The target is a YdhG-like domain-containing protein from Chloroflexota, possibly a single domain of it.

Target sequence: MTAIDDYLTTVEPSKRKELDRIRALAKQTVPDAEEAIVYGMPTLKYRNKPLLGFAARKNHIGIYPYSGQVIETLQDQLQDYSSSKGAIRIPLDRPISEEMLQQIIHLRLLQITHS

Starting nanobody, numbered sequentially along the chain: QVQLQESGGGLVQAGGSLRLSCAASGGTLTSYLMAWFRQAPGKAREFAAGILGIAAVTDYEDSVKGRFTISRDNAKNTMYLQMNSLKPEDTAVYYCAALDLRSPPISYKPENMDYWGKGTQVTVSS

Structure prediction before any mutation:
Amino acid sequence: MTAIDDYLTTVEPSKRKELDRIRALAKQTVPDAEEAIVYGMPTLKYRNKPLLGFAARKNHIGIYPYSGQVIETLQDQLQDYSSSKGAIRIPLDRPISEEMLQQIIHLRLLQITHS
Amino acid sequence: QVQLQESGGGLVQAGGSLRLSCAASGGTLTSYLMAWFRQAPGKAREFAAGILGIAAVTDYEDSVKGRFTISRDNAKNTMYLQMNSLKPEDTAVYYCAALDLRSPPISYKPENMDYWGKGTQVTVSS
Repeated sequence: MTAIDDYLTTVEPSKRKELDRIRALAKQTVPDAEEAIVYGMPTLKYRNKPLLGFAARKNHIGIYPYSGQVIETLQDQLQDYSSSKGAIRIPLDRPISEEMLQQIIHLRLLQITHS
Repeated sequence: QVQLQESGGGLVQAGGSLRLSCAASGGTLTSYLMAWFRQAPGKAREFAAGILGIAAVTDYEDSVKGRFTISRDNAKNTMYLQMNSLKPEDTAVYYCAALDLRSPPISYKPENMDYWGKGTQVTVSS
């Protein structure tokens, strides 16, 4: 049992199912990522830097790339979702595609590695 | 597994244009970080331009920004480098390279690239 497993037990089933999917895809994309809880939410870390956060919110799933630049770079591709400086809001009836999640992760990885 | 083949190099006068092509087989370009590198005589192989993932996010080395345009035709599985306003200092062997996005680290460093083409010579005369 990990800290993310513990978080997921507190989440209602439909949101838990989606967070489990996001977690699995992200770990498949970055097998070396480490699981953590950062700011109270599930976060994957790479090279001790936050890579991707994902959390249940009242009416959506939140995706947090820990980079406003990643969101800005992808703004045209993310226009079907509501977004802010640090968050992408994913409604449960329009889950994020595997391809888009991977693109977010790859851009964040490029930032982490290019430091 | 992935094979890369460059074409389009040649001799051109300063101020001229060339378009390089990199045809890929054995893999789909949207699954890779794709890049053009160049190696001038007596220098290290250096990043010139890159294109990343399904969103085709581009990046350029400062000295080529505004003059070079990287692009991709997914149907032909081919990457391009349009080089305009060429200068003698652009003379180099140009290599296409690919990094499998399933295997971090993700970077434009040449030591992280998984596949390389053979290179194509670009010579810009003054």

All structures and binding effects described here are inferred by computation, and none has been measured.

The first trial is A55L in the binder's CDR2. The alanine rests against target Q77 and Q103 and makes a backbone hydrogen bond to Q103. Predicted affinity is about unchanged, so the starting design remains the parent sequence, the best so far. Leucine keeps these contacts and reaches target M100, but binder I54 loses its backbone bond to Q103. The gain and the loss may cancel.

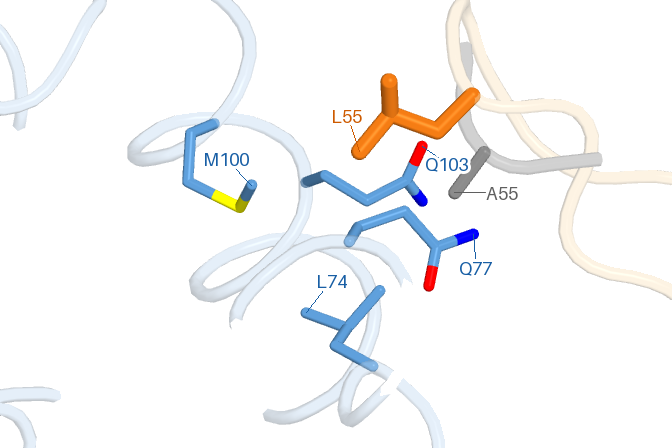
A55L beside target Q77, M100 and Q103, with the old side chain gray, the new one orange and target residues blue. Only one of the repeated predictions is pictured each time, with dashes for its possible hydrogen bonds; some don't hold up in repeat predictions, and the text doesn't count them.

The next trial pairs L101F with P104G in CDR3. Binder L101 touches target H106 and bonds to it through the backbone, while P104 lies against target V30 and Y46. The variant scores far below the parent sequence. No reliable binding pose emerges. Phenylalanine may crowd its site, or glycine may loosen the loop and give up nonpolar contact, but the two effects cannot be separated.

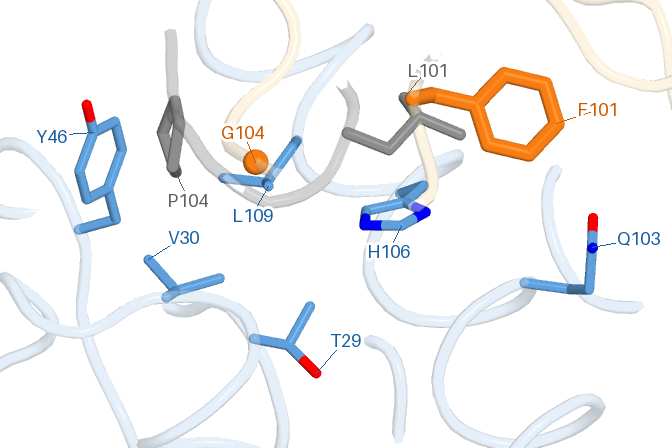
L101F and P104G with target V30, Y46 and H106.

I54H changes a CDR2 residue that touches target E99 and makes a backbone bond to Q103. The edit is predicted to be severely damaging, and the complex can no longer be modelled with confidence. A flat, polar ring is probably a poor substitute for a branched aliphatic side chain against this helix, even with a glutamate nearby.

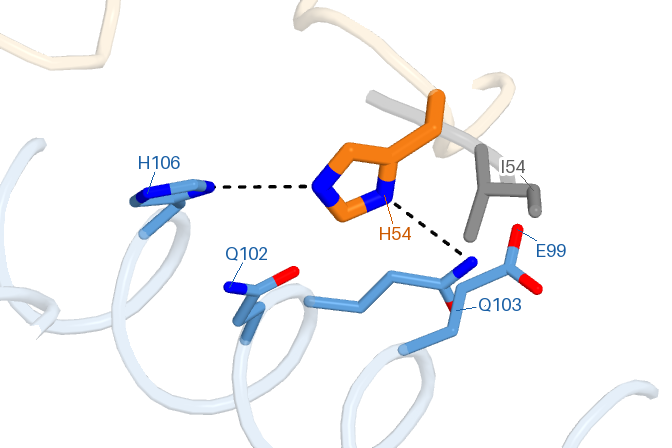
I54H near target E99, Q103 and H106.

P104L replaces the CDR3 proline lying against target V30 and Y46. Predicted affinity rises, and the variant becomes the parent sequence. Leucine retains only the V30 contact, so the contacts do not explain the gain. It may fit that nonpolar spot better, or release the loop from proline's backbone constraint.

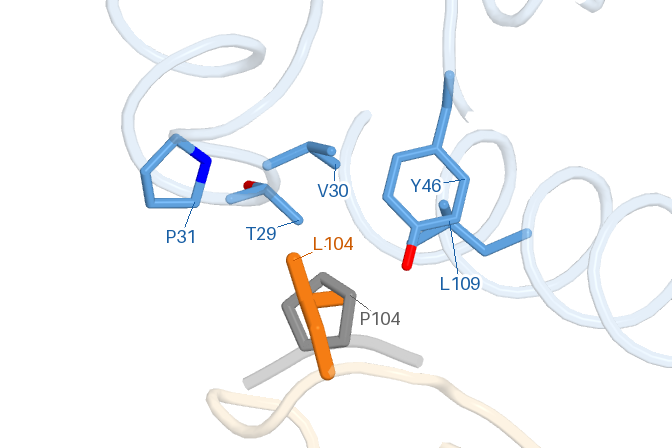
P104L with target V30, Y46 and L109.

V57L, P105G and Y108L come together. Binder V57 in CDR2 contacts target T73 and L107, while in CDR3, P105 contacts target T113 and Y108 contacts target L110. The result is a large predicted loss, with no dependable pose. Reshaped nonpolar contacts or a more flexible loop could be responsible.

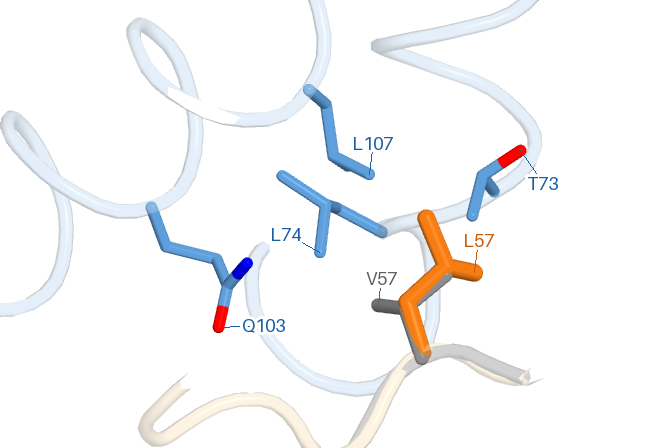
V57L, overlaid on the parent's pose, near target T73 and L107.

P105E alone puts a negative charge in place of the proline touching target T113. This variant is far inferior by the score. Its placement on the target is uncertain, leaving no contacts to interpret. With these neighbouring residues, the loop may depend on proline's rigidity.

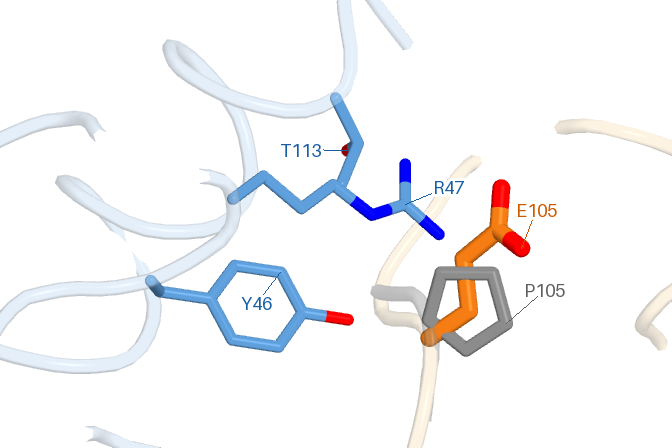
P105E with target Y46, R47 and T113.

The following trial combines A55L, P105E and I106L. Binder A55 meets target Q77 and Q103, P105 meets T113, and I106 lies against target L109 and L110 with a backbone bond to T113. The combination scores above the parent sequence and replaces it.

Binder E105 forms a salt bridge with target R47, binder L106 adds target H106 to its contacts, and L55 reaches target M100. In CDR2, L52 gains a backbone bond to target Q103, I54 gains contact with E99, and V57 trades T73 for Q103. Binder L101 loses its backbone bond to target H106. Since A55L alone was neutral and P105E alone was damaging by the score, the edits appear to depend on one another. Perhaps leucine at binder position 106 seats the loop so that the glutamate can reach the arginine, although I106L is not isolated.

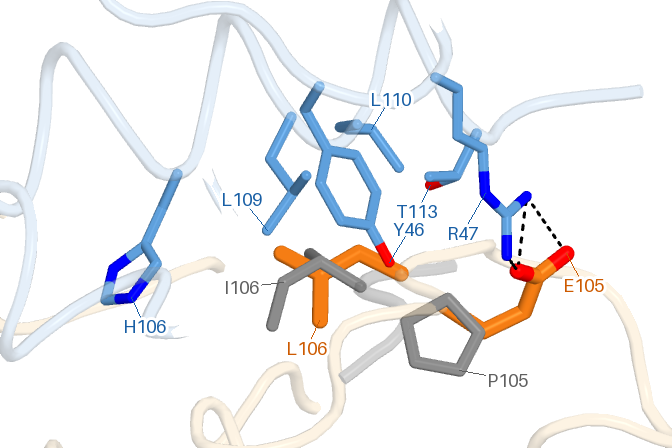
I106L and P105E with target R47, H106, L109, L110 and T113.

S103L, L104T and Y108N all fall in CDR3. Binder S103 grazes target L109, and Y108 rests on target L110. Binder L104 now touches target V30, D32 and Y46, with a backbone bond to Y46. Predicted affinity falls sharply, and no credible pose is found. Replacing two large hydrophobic side chains with small polar ones is a plausible cause, though the added bulk at binder position 103 may contribute.

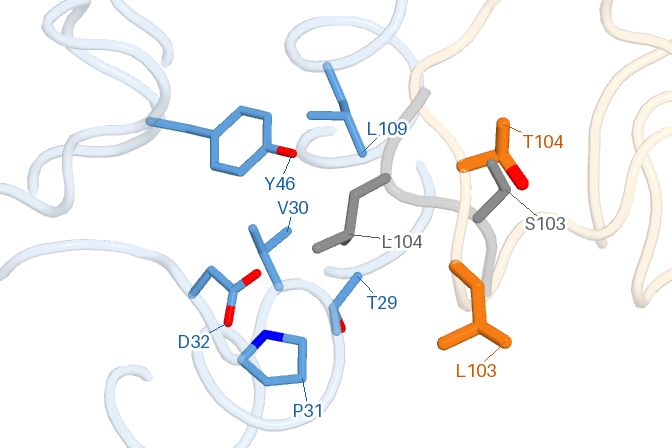
L104T and S103L, overlaid on the parent's pose, near target V30, Y46 and L109.

Next come L104P, E105F and S107D. Binder L104 sits by target V30, D32 and Y46, E105 pairs with target R47, and S107 brushes target L110 and H114. The set is predicted to be highly damaging. The model cannot settle on a binding pose. Phenylalanine cannot form the salt bridge and proline undoes an earlier gain, so either may matter, as may the new aspartate.

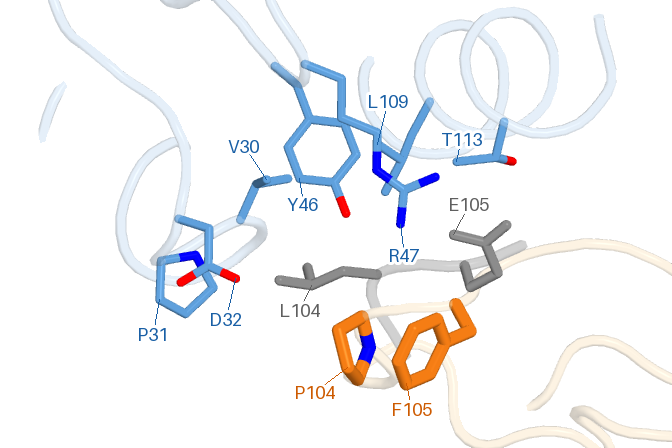
L104P and E105F with target V30, Y46, R47 and T113.

K109R alters a CDR3 lysine that touches target S115 and hydrogen bonds to its backbone. The swap is predicted to be tolerated, with no real gain, and is not carried forward. Arginine makes no lasting target contact, while binder S107 gains a hydrogen bond to target H114. Contacts at the end of the target chain seem minor or interchangeable.

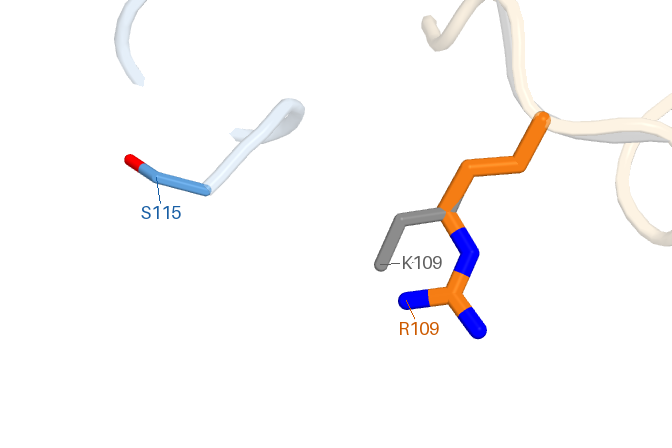
K109R beside target S115.

L52G is tried with L104K. Binder L52 in CDR2 lies against target L107 and bonds to Q103 through its backbone, while L104 occupies the site by target V30 and Y46. A large predicted loss follows, without a trustworthy pose. Glycine removes a hydrophobic side chain and lysine brings charge to a largely nonpolar site, and either could be costly.

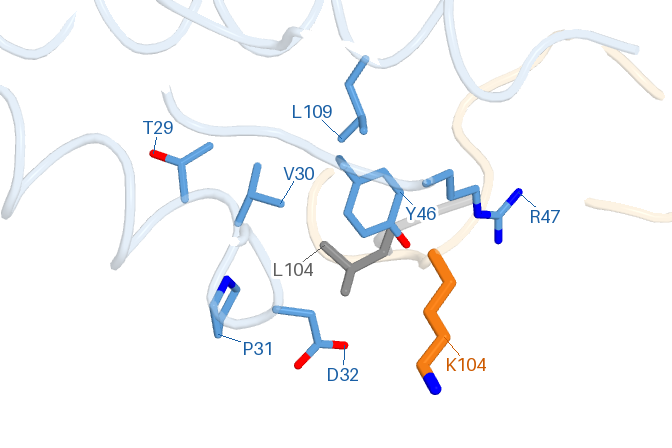
L104K, overlaid on the parent's pose, near target V30, D32 and Y46.

S103T and N112T change two CDR3 residues, of which S103 only skims target L109 and N112 has no stable target contact. The variant is superior by the score and becomes the parent sequence. Neither threonine contacts the target steadily. However, binder L104 now reaches target L109, and E105 gains both contact and a hydrogen bond with target Y46. The benefit is probably indirect, through loop shape, and cannot be assigned to either edit.

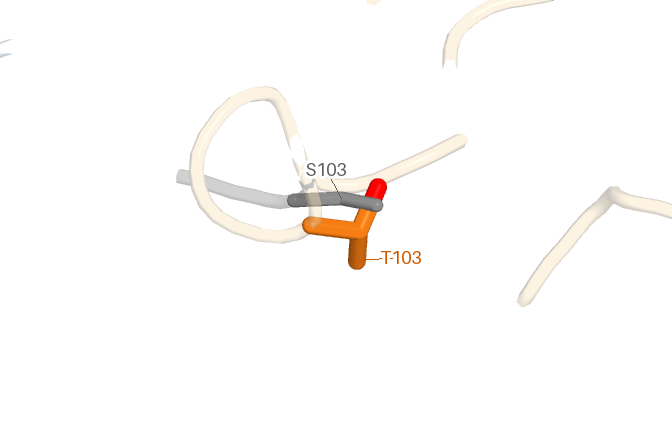
S103T, with no target residue close enough to be drawn.

L52S, E105Q and S107N are tested together. Binder L52 contacts target H106 and L107 and bonds to Q103, E105 engages target Y46, R47 and T113, and S107 touches target H114. Predicted affinity drops steeply, and the pose becomes unreliable. Serine offers little hydrophobic surface and glutamine lacks the charge for a salt bridge, which suggests two possible causes.

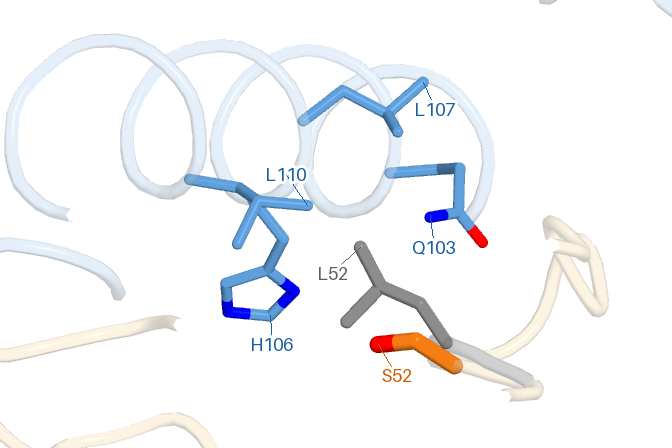
L52S, overlaid on the parent's pose, near target Q103, H106 and L107.

Another trial joins L52F, L101I and S107N. Both binder leucines touch target H106, L52 also meets target L107 and Q103, and S107 lies by target H114. This variant scores far below the parent sequence, with no convincing pose. The leucine replacements remain hydrophobic, so shape may matter as well as polarity, unless the asparagine is responsible.

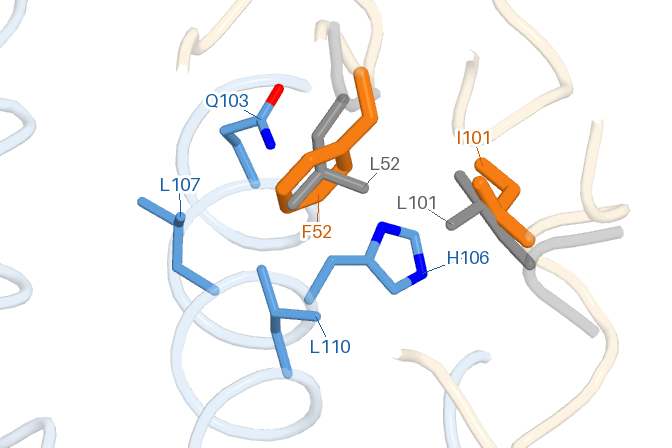
L52F and L101I with target Q103, H106 and L107.

L52V, G53L and S107Y follow. Binder L52 meets target Q103, H106 and L107, its neighbour G53 just reaches Q103, and S107 touches target H114. The predicted loss is large, and no pose can be trusted. Valine shortens one contact, while the other edits add bulk where there may be little room.

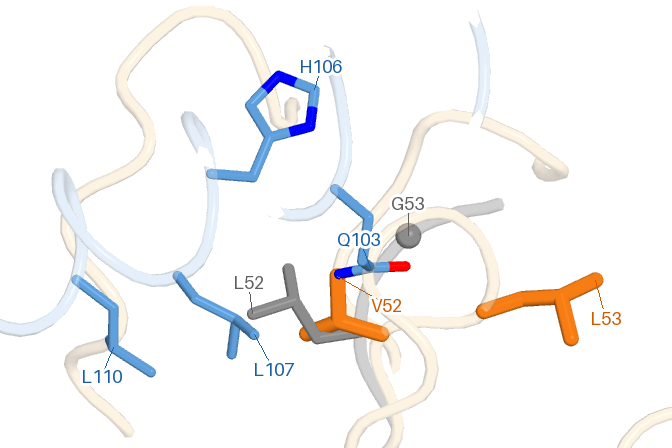
L52V and G53L, overlaid on the parent's pose, near target Q103, H106 and L107.

L55I exchanges a CDR2 leucine for its isomer. The leucine touches target Q77, M100 and Q103, with a backbone bond to Q103. The variant is inferior by the score. Isoleucine keeps the same contacts, so they do not account for the loss. Branching closer to the backbone may suit this loop less well.

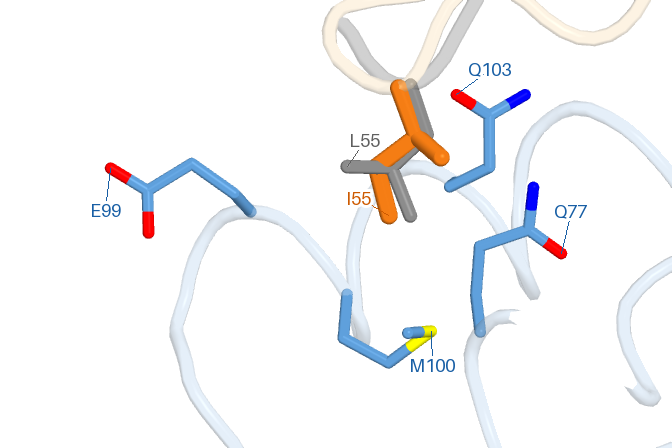
L55I with target Q77, M100 and Q103.

L55A and L104P restore two starting residues. Binder L55 contacts target Q77, M100 and Q103, and L104 contacts target V30, Y46 and L109. Predicted affinity falls a long way. Alanine no longer reaches M100, and proline keeps only Y46. Binder L52 loses its backbone bond to Q103, I54 loses E99, and V57 shifts from Q103 back to T73. The two leucines together appear to help seat both loops, though their shares are unknown.

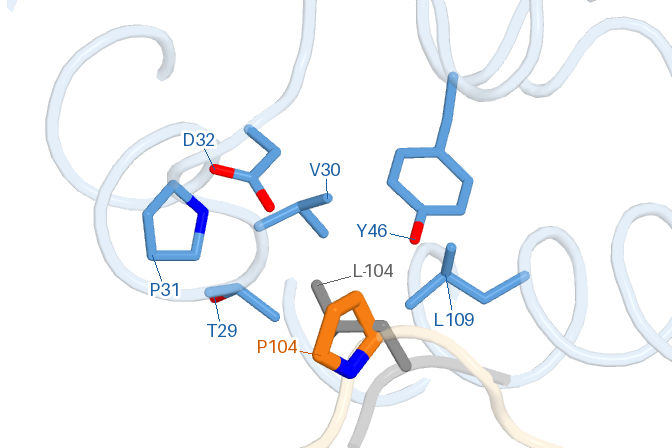
L104P with target V30, Y46 and L109.

E105D shortens the CDR3 side chain that forms a salt bridge with target R47, hydrogen bonds to Y46 and touches Y46 and T113. The edit is predicted to be advantageous and is kept. Aspartate preserves the salt bridge, the hydrogen bond and the T113 contact, giving up only the nonpolar contact with Y46. No new contact explains the gain, but a shorter chain may lose less freedom when it pairs with the arginine.

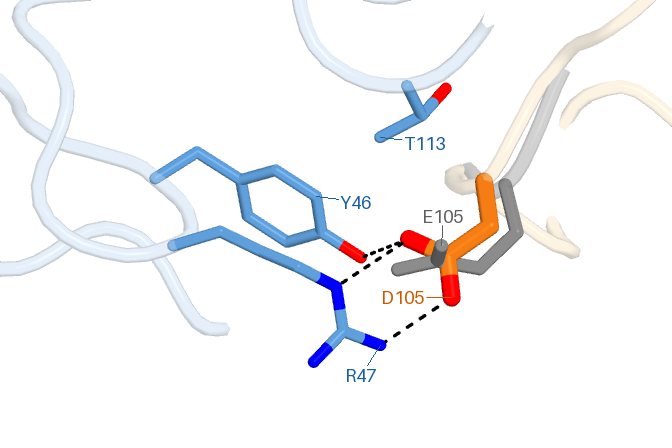
E105D with target Y46, R47 and T113.

This variant is the best design overall. It carries A55L, S103T, P104L, P105D, I106L and N112T, scores far above the starting nanobody, and has a confidently predicted interface.

Final sequence: QVQLQESGGGLVQAGGSLRLSCAASGGTLTSYLMAWFRQAPGKAREFAAGILGILAVTDYEDSVKGRFTISRDNAKNTMYLQMNSLKPEDTAVYYCAALDLRTLDLSYKPETMDYWGKGTQVTVSS

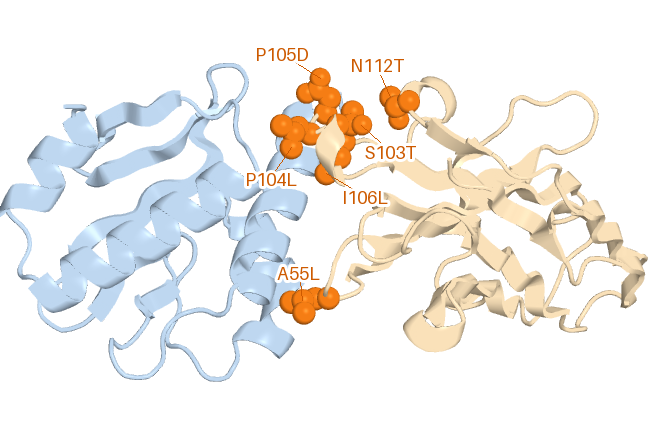
The whole final complex, with the target pale blue, the binder pale orange and side chains that differ from the start as orange spheres.

The predictions favor a binder that lays aliphatic side chains along the target helix running from E99 to T113. In CDR2, L52, I54, L55 and V57 cover target E99, M100, Q103, H106 and L107, and the first three make backbone bonds to Q103. In CDR3, L101, L106 and Y108 cover target H106, L109 and L110, with L106 also bonding through its backbone to T113. Beside the helix, the predictions favor leucine at binder position 104, against target V30, Y46 and L109. They favor an acid at binder position 105, preferably aspartate, for target R47 and Y46, provided the surrounding residues support it.

The clearest changes to avoid, by the score, are histidine at binder position 54, isoleucine at 55, and glutamate at 105 without accompanying edits. Variants that replace binder L52, L101, S107 or Y108, or put glycine, threonine or lysine at 104, also score poorly, but always with other edits present, so those warnings are less certain. Binder position 109 is predicted to accept either lysine or arginine.